The target is a death-on-curing family toxin of a type II toxin-antitoxin system from Meiothermus sp.

Target sequence: MPSPNSKEKYWYRYRGYQYPTVAYVEILHEAVIKEAGGLPGIKDQGLLDSAMHAPVRAVGGEDLYPTFFAKVAALGYFIARNHPFADGNKRTSFAVMADVLEKNGYYLQWEVSTATLIMPLLAAGHLEISGLRFALLHGCDLDTADDSL

Starting nanobody, numbered sequentially along the chain: QVQLVESGGGLVQPGGSLRLSCAASGFRSGLYTMGWFRQDPGKEREFVAALSWYDGSTAYADSVKGRFTISRDNAKNTLYLQMNNPKPEDTAVYYCARGLAGDGGYSAEDYYYWGQGTQVTVSS

Co-folded model of the target and the binder:
């Protein structure tokens, strides 16, 4: 018998896709720190809440990030850029993007060299959401010119 | 890349015991659920047991409750299924699987990585 209650705590549905809750990413960050080291804890709850709201953020009734991959890129971008956690913001950003993609049937196949290039650029503000979306599409072996994704 | 390798299958008599192992490698940081499924030829995979890797919580199919125990060894990245008092209907290929935490873990569709399987045969 399925257990429906655990899905609601960690994932929500919006416009045909599933996205992580704040509760999911908090526990994901704890796992990242346990594996890789660093200071635990949330530095700024408001920045974390804002980043996790990105998939559903809308202006004038239109989503600010209109496609699935744009929403995933926005999630990762704001975690890496805004530093809501004390440490591990880059690793948590990467992990949450990979988990959201996997939850929705996509697999991010970045090689180590690609991740090593992308994540520092993202954290430093040298890669914007549209560029990250492109890299995610490419990493999932999808057509990077597909405007519907 | 996650890789899952099952072992420990074989022939067991009713009322005996058998322990299956699943060695996991290539894990990235993340929340995940590990599970055991089984399959008879020509049938869909059937849920047996699941374990949330993060908090250790477990779930079991009604048909195996009280007889089978899922457990883990974090130091070895290994998942176990202890099969006590097996019955002929437990005969199947047993698969280890991995999915994300929070998915409930009862449906094969919730799991993204699968091992090759190990045969368990309960004879009488």

All structures and binding effects described here are predicted by computation, and none has been measured.

The first mutant, L31F in the nanobody's CDR1, is predicted to be harmless. Phenylalanine rests on the same helical target residues as leucine, Y24, I27 and L28, although the binder's S29 loses its hydrogen bond to target E35. This hydrophobic patch seems to accept a larger side chain without rewarding it, and the starting design remains the template.

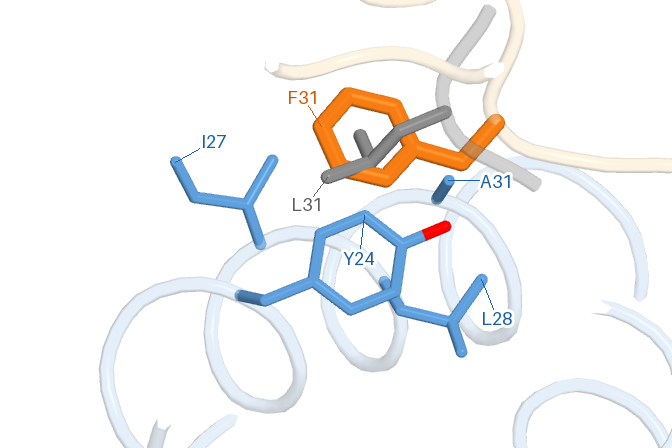
L31F beside target Y24, I27, L28 and A31, with the old side chain in gray, the new in orange and target residues in blue. The close-ups each come from a single predicted structure, whose polar contacts are dashed; some don't hold up in repeat predictions, and the text doesn't count them.

D103Q, in CDR3, is expected to hurt. The aspartate forms a salt bridge with target K103, which a neutral amide cannot reproduce. The mutant cannot be placed reliably on the toxin, so the importance of the charge is an inference.

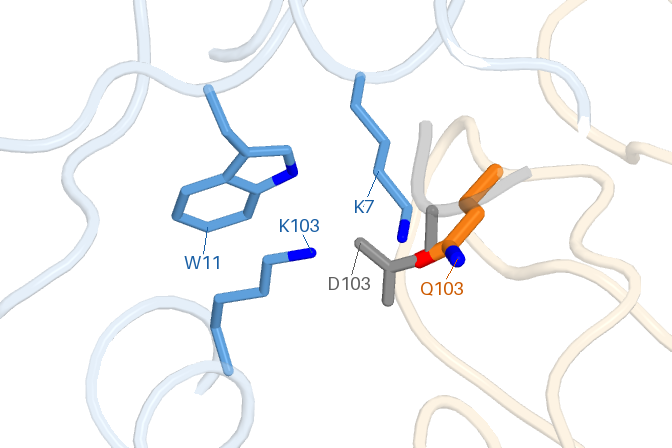
D103Q laid onto the template's pose, with target K7, W11 and K103.

At the same position, D103E is predicted to be harmless. Glutamate preserves the salt bridge to target K103, while the binder's L31 loses contact with target L28. Together, these two mutants suggest that charge matters more than length here in the starting pose. Aspartate is retained.

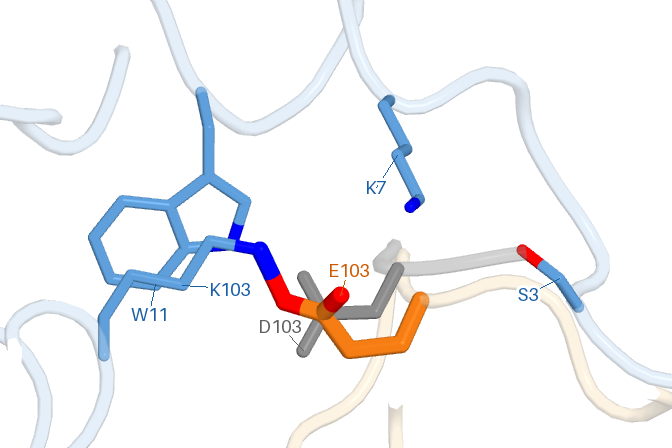
D103E with target S3, K7, W11 and K103.

The CDR3 mutation R98Y is expected neither to help nor to hurt. A salt bridge to target E102 gives way to a glancing contact, and the binder's Y54 loses its hydrogen bond to target E30. Binder R28, however, gains contact with target Y107 and a hydrogen bond to the backbone of L108, which may compensate. The template is unchanged.

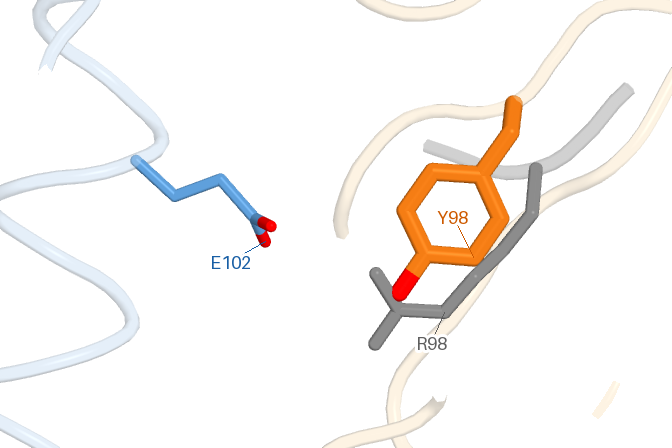
R98Y with target E102.

G99K, also in CDR3, is predicted to be helpful and becomes the template. Neither glycine nor lysine touches the target steadily, but the pose shifts and the salt bridge between binder D103 and target K103 disappears. These contacts do not explain the gain. Replacing a flexible glycine may alter the conformations available to the loop.

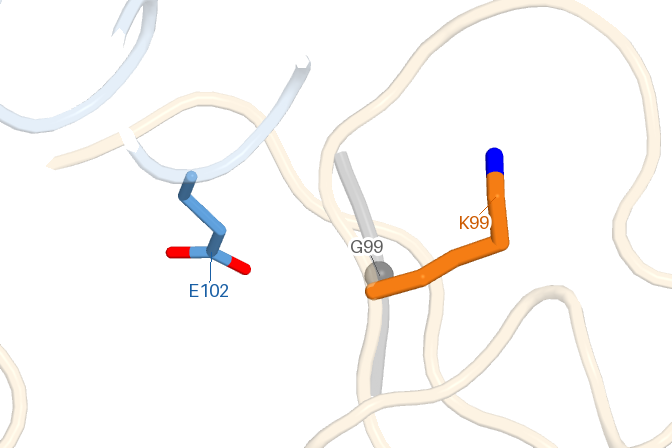
G99K with target E102.

Removing a CDR3 hydroxyl through Y112F is predicted to be harmless. Tyrosine lies against target Y107, whereas phenylalanine meets E102 and G105, and the binder's S29 loses contact with target V32. The hydroxyl appears dispensable, but the mutant offers no advantage and is not carried forward.

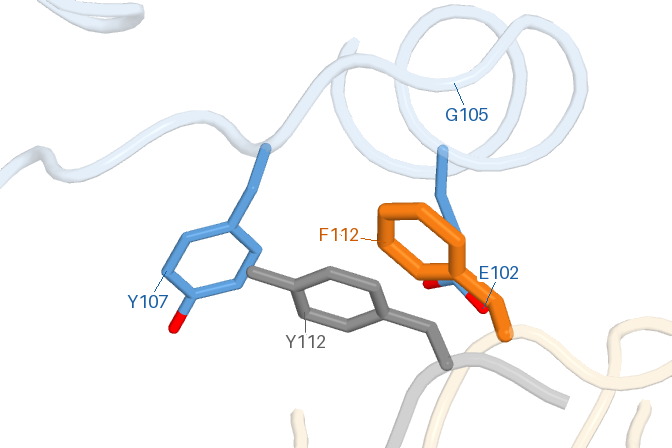
Y112F with target E102, G105 and Y107.

In CDR2, Y54E is expected to hurt. The template's tyrosine rests against target Y10, and the mutant has no dependable placement. A charged carboxylate is probably a poor substitute for a ring on this aromatic surface.

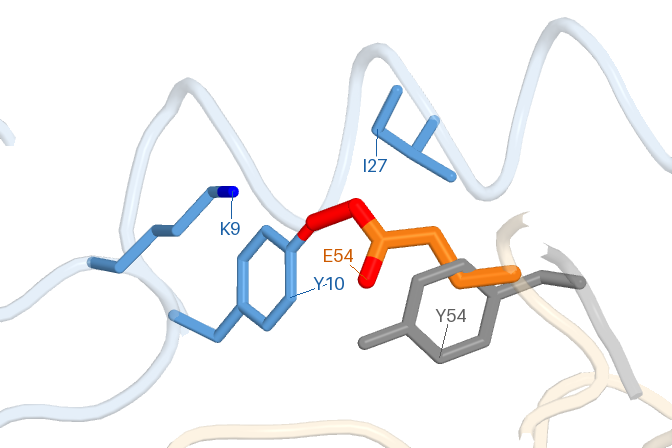
Y54E with target K9, Y10 and I27.

L100P, in CDR3, is predicted to be very harmful. Leucine lies along a target helix at D99, E102 and K103, whose side chains offer nonpolar stems despite their charged tips. With proline, the binding mode becomes uncertain, plausibly because it shortens the side chain's reach and constrains the backbone.

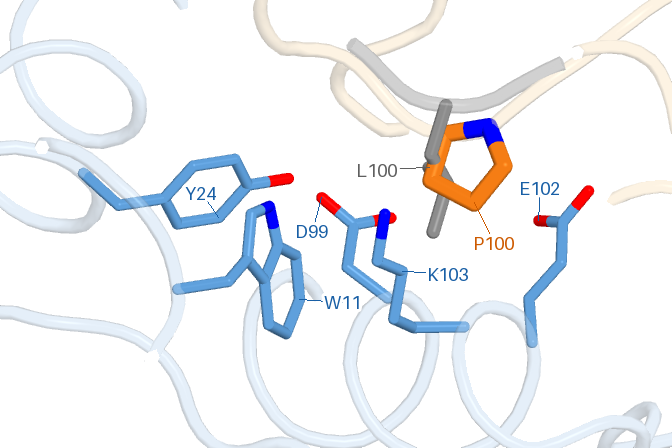
L100P with target W11, Y24, D99, E102 and K103.

The more conservative L100M is also expected to hurt, though less severely. Again, no trustworthy pose emerges. Since methionine is hydrophobic too, the site may depend on leucine's branched shape as well as its nonpolar character.

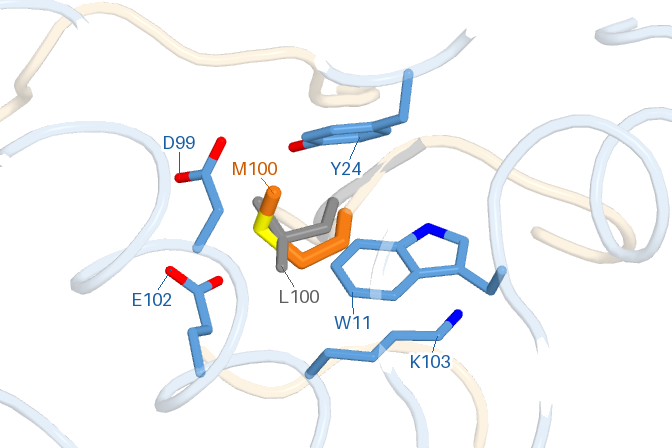
L100M with target W11, Y24, D99, E102 and K103.

Combining R28I in CDR1 with Y112F is predicted to be very helpful, and both mutations enter the template. Arginine touches target A98 and forms salt bridges with D99 and E102. Isoleucine gives up those bridges and settles against the nonpolar F94, A95 and A98. As the pose shifts, binder F112 spreads across target E102, G105, Y106 and Y107 and hydrogen-bonds to the Y107 backbone, while framework Q1 forms a backbone-to-backbone hydrogen bond with target W110.

In exchange, binder S29 loses its contact with target V32 and its hydrogen bond to E35, and binder A101 loses its backbone hydrogen bond to target W11. Because Y112F alone makes no difference, the gain points to R28I, either by itself or by allowing F112 a better fit.

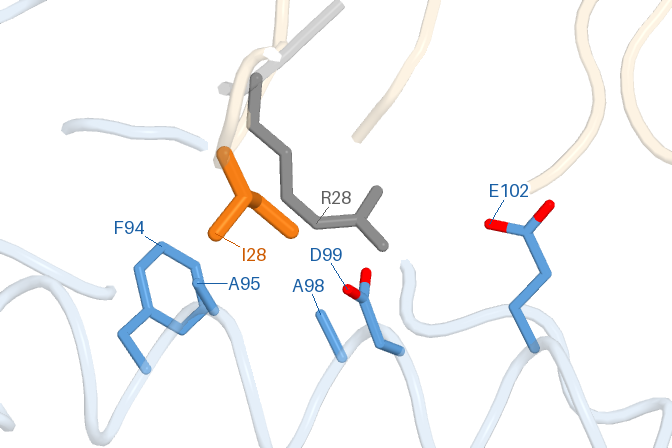
R28I with target F94, A95, A98, D99 and E102.

The pairing of T33V in CDR1 with R98I is expected to hurt severely. Threonine has no steady target contact, while arginine forms a salt bridge with target E102 that isoleucine cannot make. The mutant cannot be positioned with confidence, and neither mutation can be blamed individually, especially as R98Y is tolerated in the starting design.

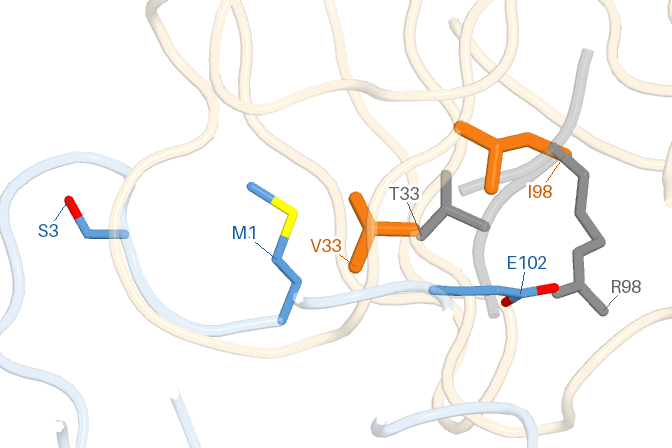
T33V and R98I with target M1, S3 and E102.

A101W, in CDR3, is predicted to be helpful and joins the template. Alanine only grazes target N5, whereas tryptophan reaches Y10 and I27. Its broad ring probably covers aromatic and aliphatic surface that a methyl group cannot reach.

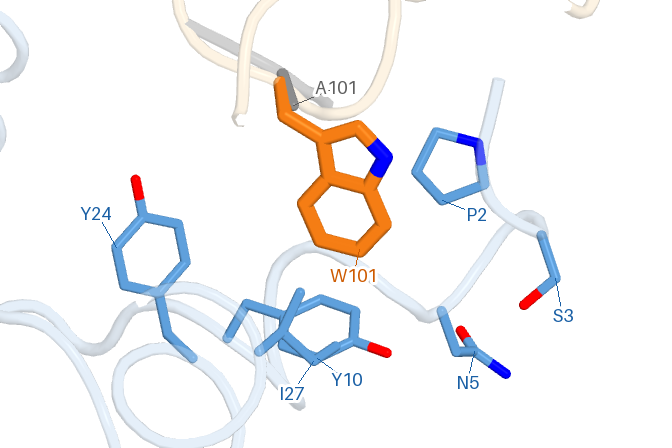
A101W with target P2, S3, N5, Y10, Y24 and I27.

Further along CDR3, G104D is predicted to be harmless and is not retained. Glycine brushes target M1, and aspartate finds no steady partner, consistent with a position at the margin of the interface.

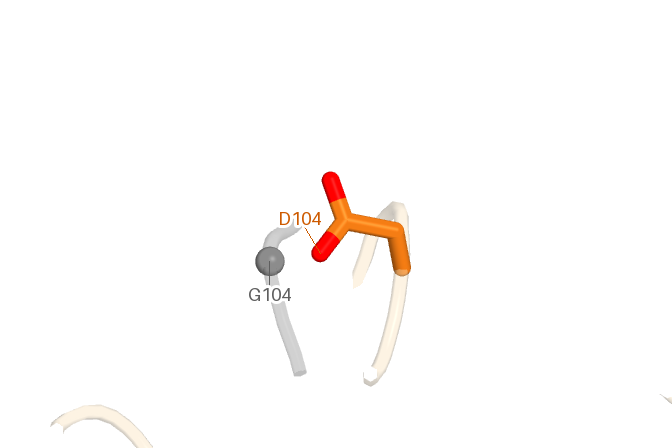
G104D, with no target residue close enough to be drawn.

L100R is expected to hurt greatly. Arginine still lies against target D99, E102 and K103, but it brings a positive charge close to K103, and binder F112 loses its backbone hydrogen bond to target Y107. Repulsion may outweigh any attraction to the acidic neighbors. Like proline and methionine, arginine seems unable to match leucine's compact nonpolar fit.

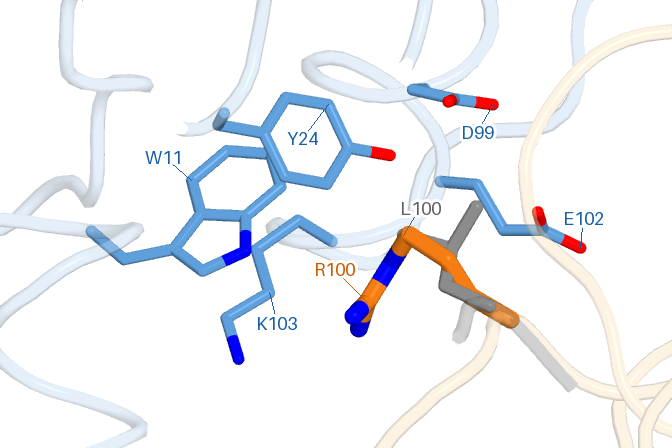
L100R with target W11, Y24, D99, E102 and K103.

The CDR1 double mutant G30L with L31I is predicted to be harmful. Glycine only skims target A31 and E35, whereas leucine presses against A31 and V32, and binder I31 keeps its predecessor's partners, Y24, I27 and L28. The pose shifts, bringing binder V2 against target Y107 and binder I28 against A98 and L108. Meanwhile, binder Q1 loses its hold on target Q109 and W110, and binder R98 loses its salt bridge to E102. The added packing apparently fails to repay these losses, though the two mutations' effects cannot be separated.

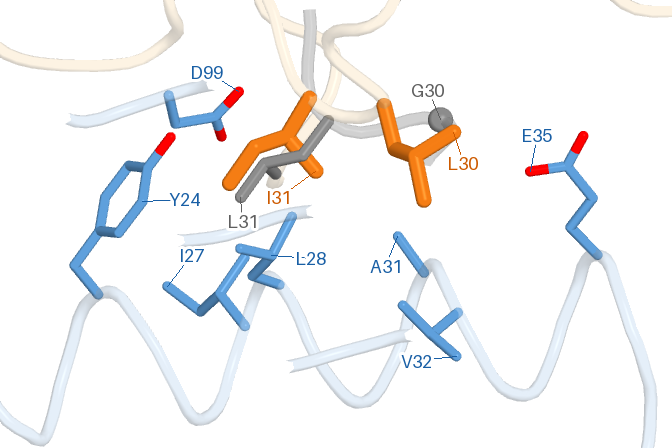
G30L and L31I with target Y24, I27, L28, A31, V32, E35 and D99.

S29F, also in CDR1, is predicted to be strongly harmful. Serine sits in light contact with target L28, A31, V32, E35 and A95, and the mutant yields no reliable arrangement. Although these surroundings are largely hydrophobic, they probably leave too little room for a phenyl ring.

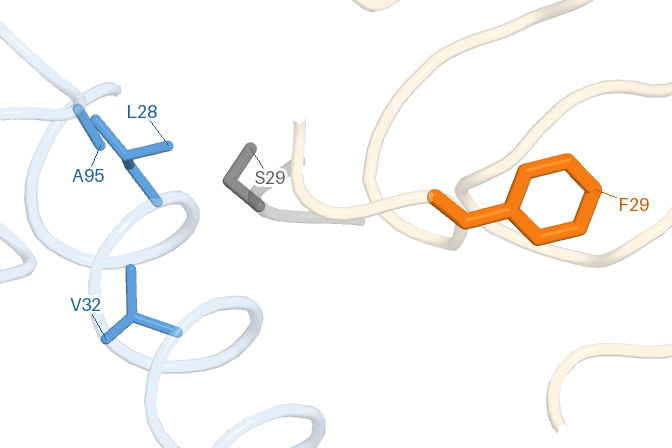
S29F laid onto the template's pose, with target L28, V32 and A95.

Y113G, in CDR3, is expected to hurt badly. Tyrosine lies against target E102 and Y107, and without it the binding mode is undetermined. Glycine removes that packing surface and may also loosen the loop.

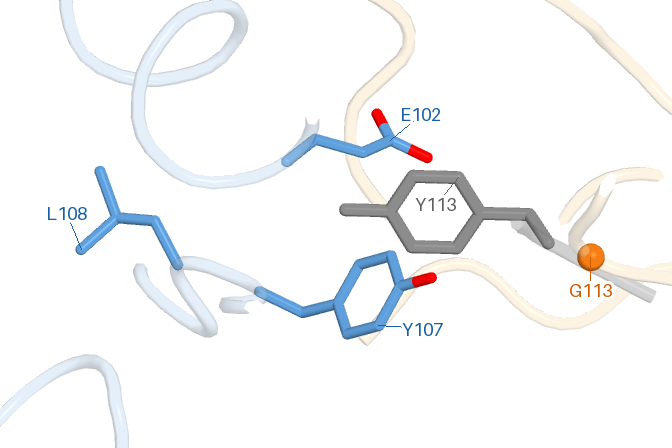
Y113G with target E102, Y107 and L108.

Y113R is predicted to be harmful as well, though less so. Arginine keeps the contact with target Y107 but loses that with E102, despite their opposite charges, and a new backbone hydrogen bond from binder G30 to target E35 does not make up the difference. Both substitutions suggest that a ring suits this site best.

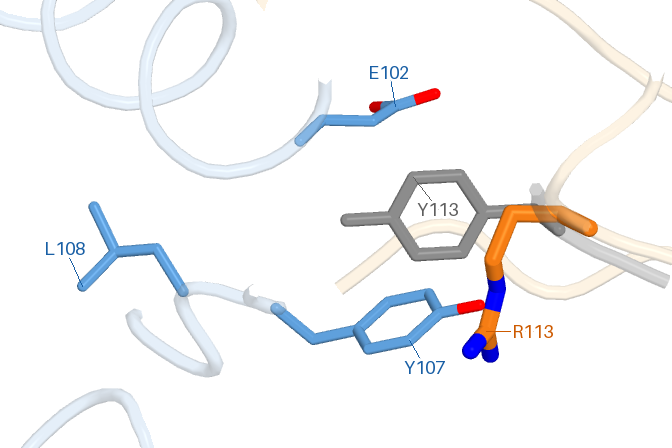
Y113R with target E102, Y107 and L108.

The best design overall carries R28I, G99K, A101W and Y112F. It has a confidently modelled interface and is predicted to bind much better than the starting nanobody.

Final sequence: QVQLVESGGGLVQPGGSLRLSCAASGFISGLYTMGWFRQDPGKEREFVAALSWYDGSTAYADSVKGRFTISRDNAKNTLYLQMNNPKPEDTAVYYCARKLWGDGGYSAEDYFYWGQGTQVTVSS

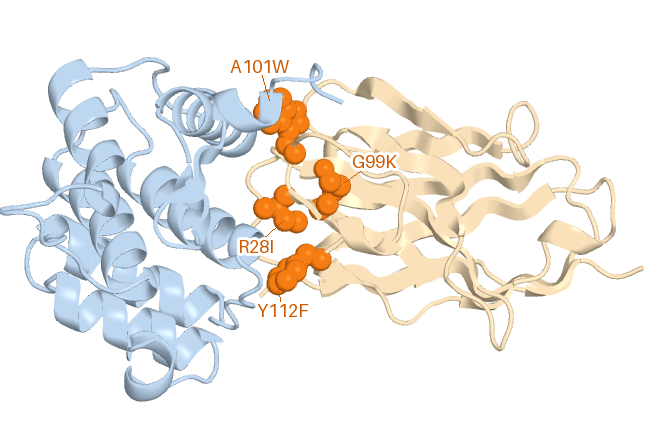
The final complex, with the target in pale blue, the binder in pale orange and the side chains that differ from the start as orange spheres.

Against this toxin, the predictions favor well-fitted nonpolar and aromatic side chains. On the binder, they favor leucine at 100 along target D99, E102 and K103, and rings at 112 and 113 against target E102 and the loop around Y107. Leucine or phenylalanine at 31 suits target Y24, I27 and L28, and tryptophan at 101 suits Y10 and I27. Tyrosine at 54 meets target I27 and hydrogen-bonds to E30 in the final model. Isoleucine at 28, alongside F112, and lysine at 99 are also favored, although neither has a prominent contact in that model.

Polar support comes from binder R98 with target E102, binder D103 with target S6, and the backbone of binder Q1 with target W110, but some salt bridges can be surrendered with a predicted gain. The predictions argue against a bulky ring at 29, glutamate at 54, proline, methionine or arginine at 100, and glycine or arginine at 113. They also disfavor the pairs T33V with R98I and G30L with L31I and, at least in the starting pose, neutral glutamine at 103.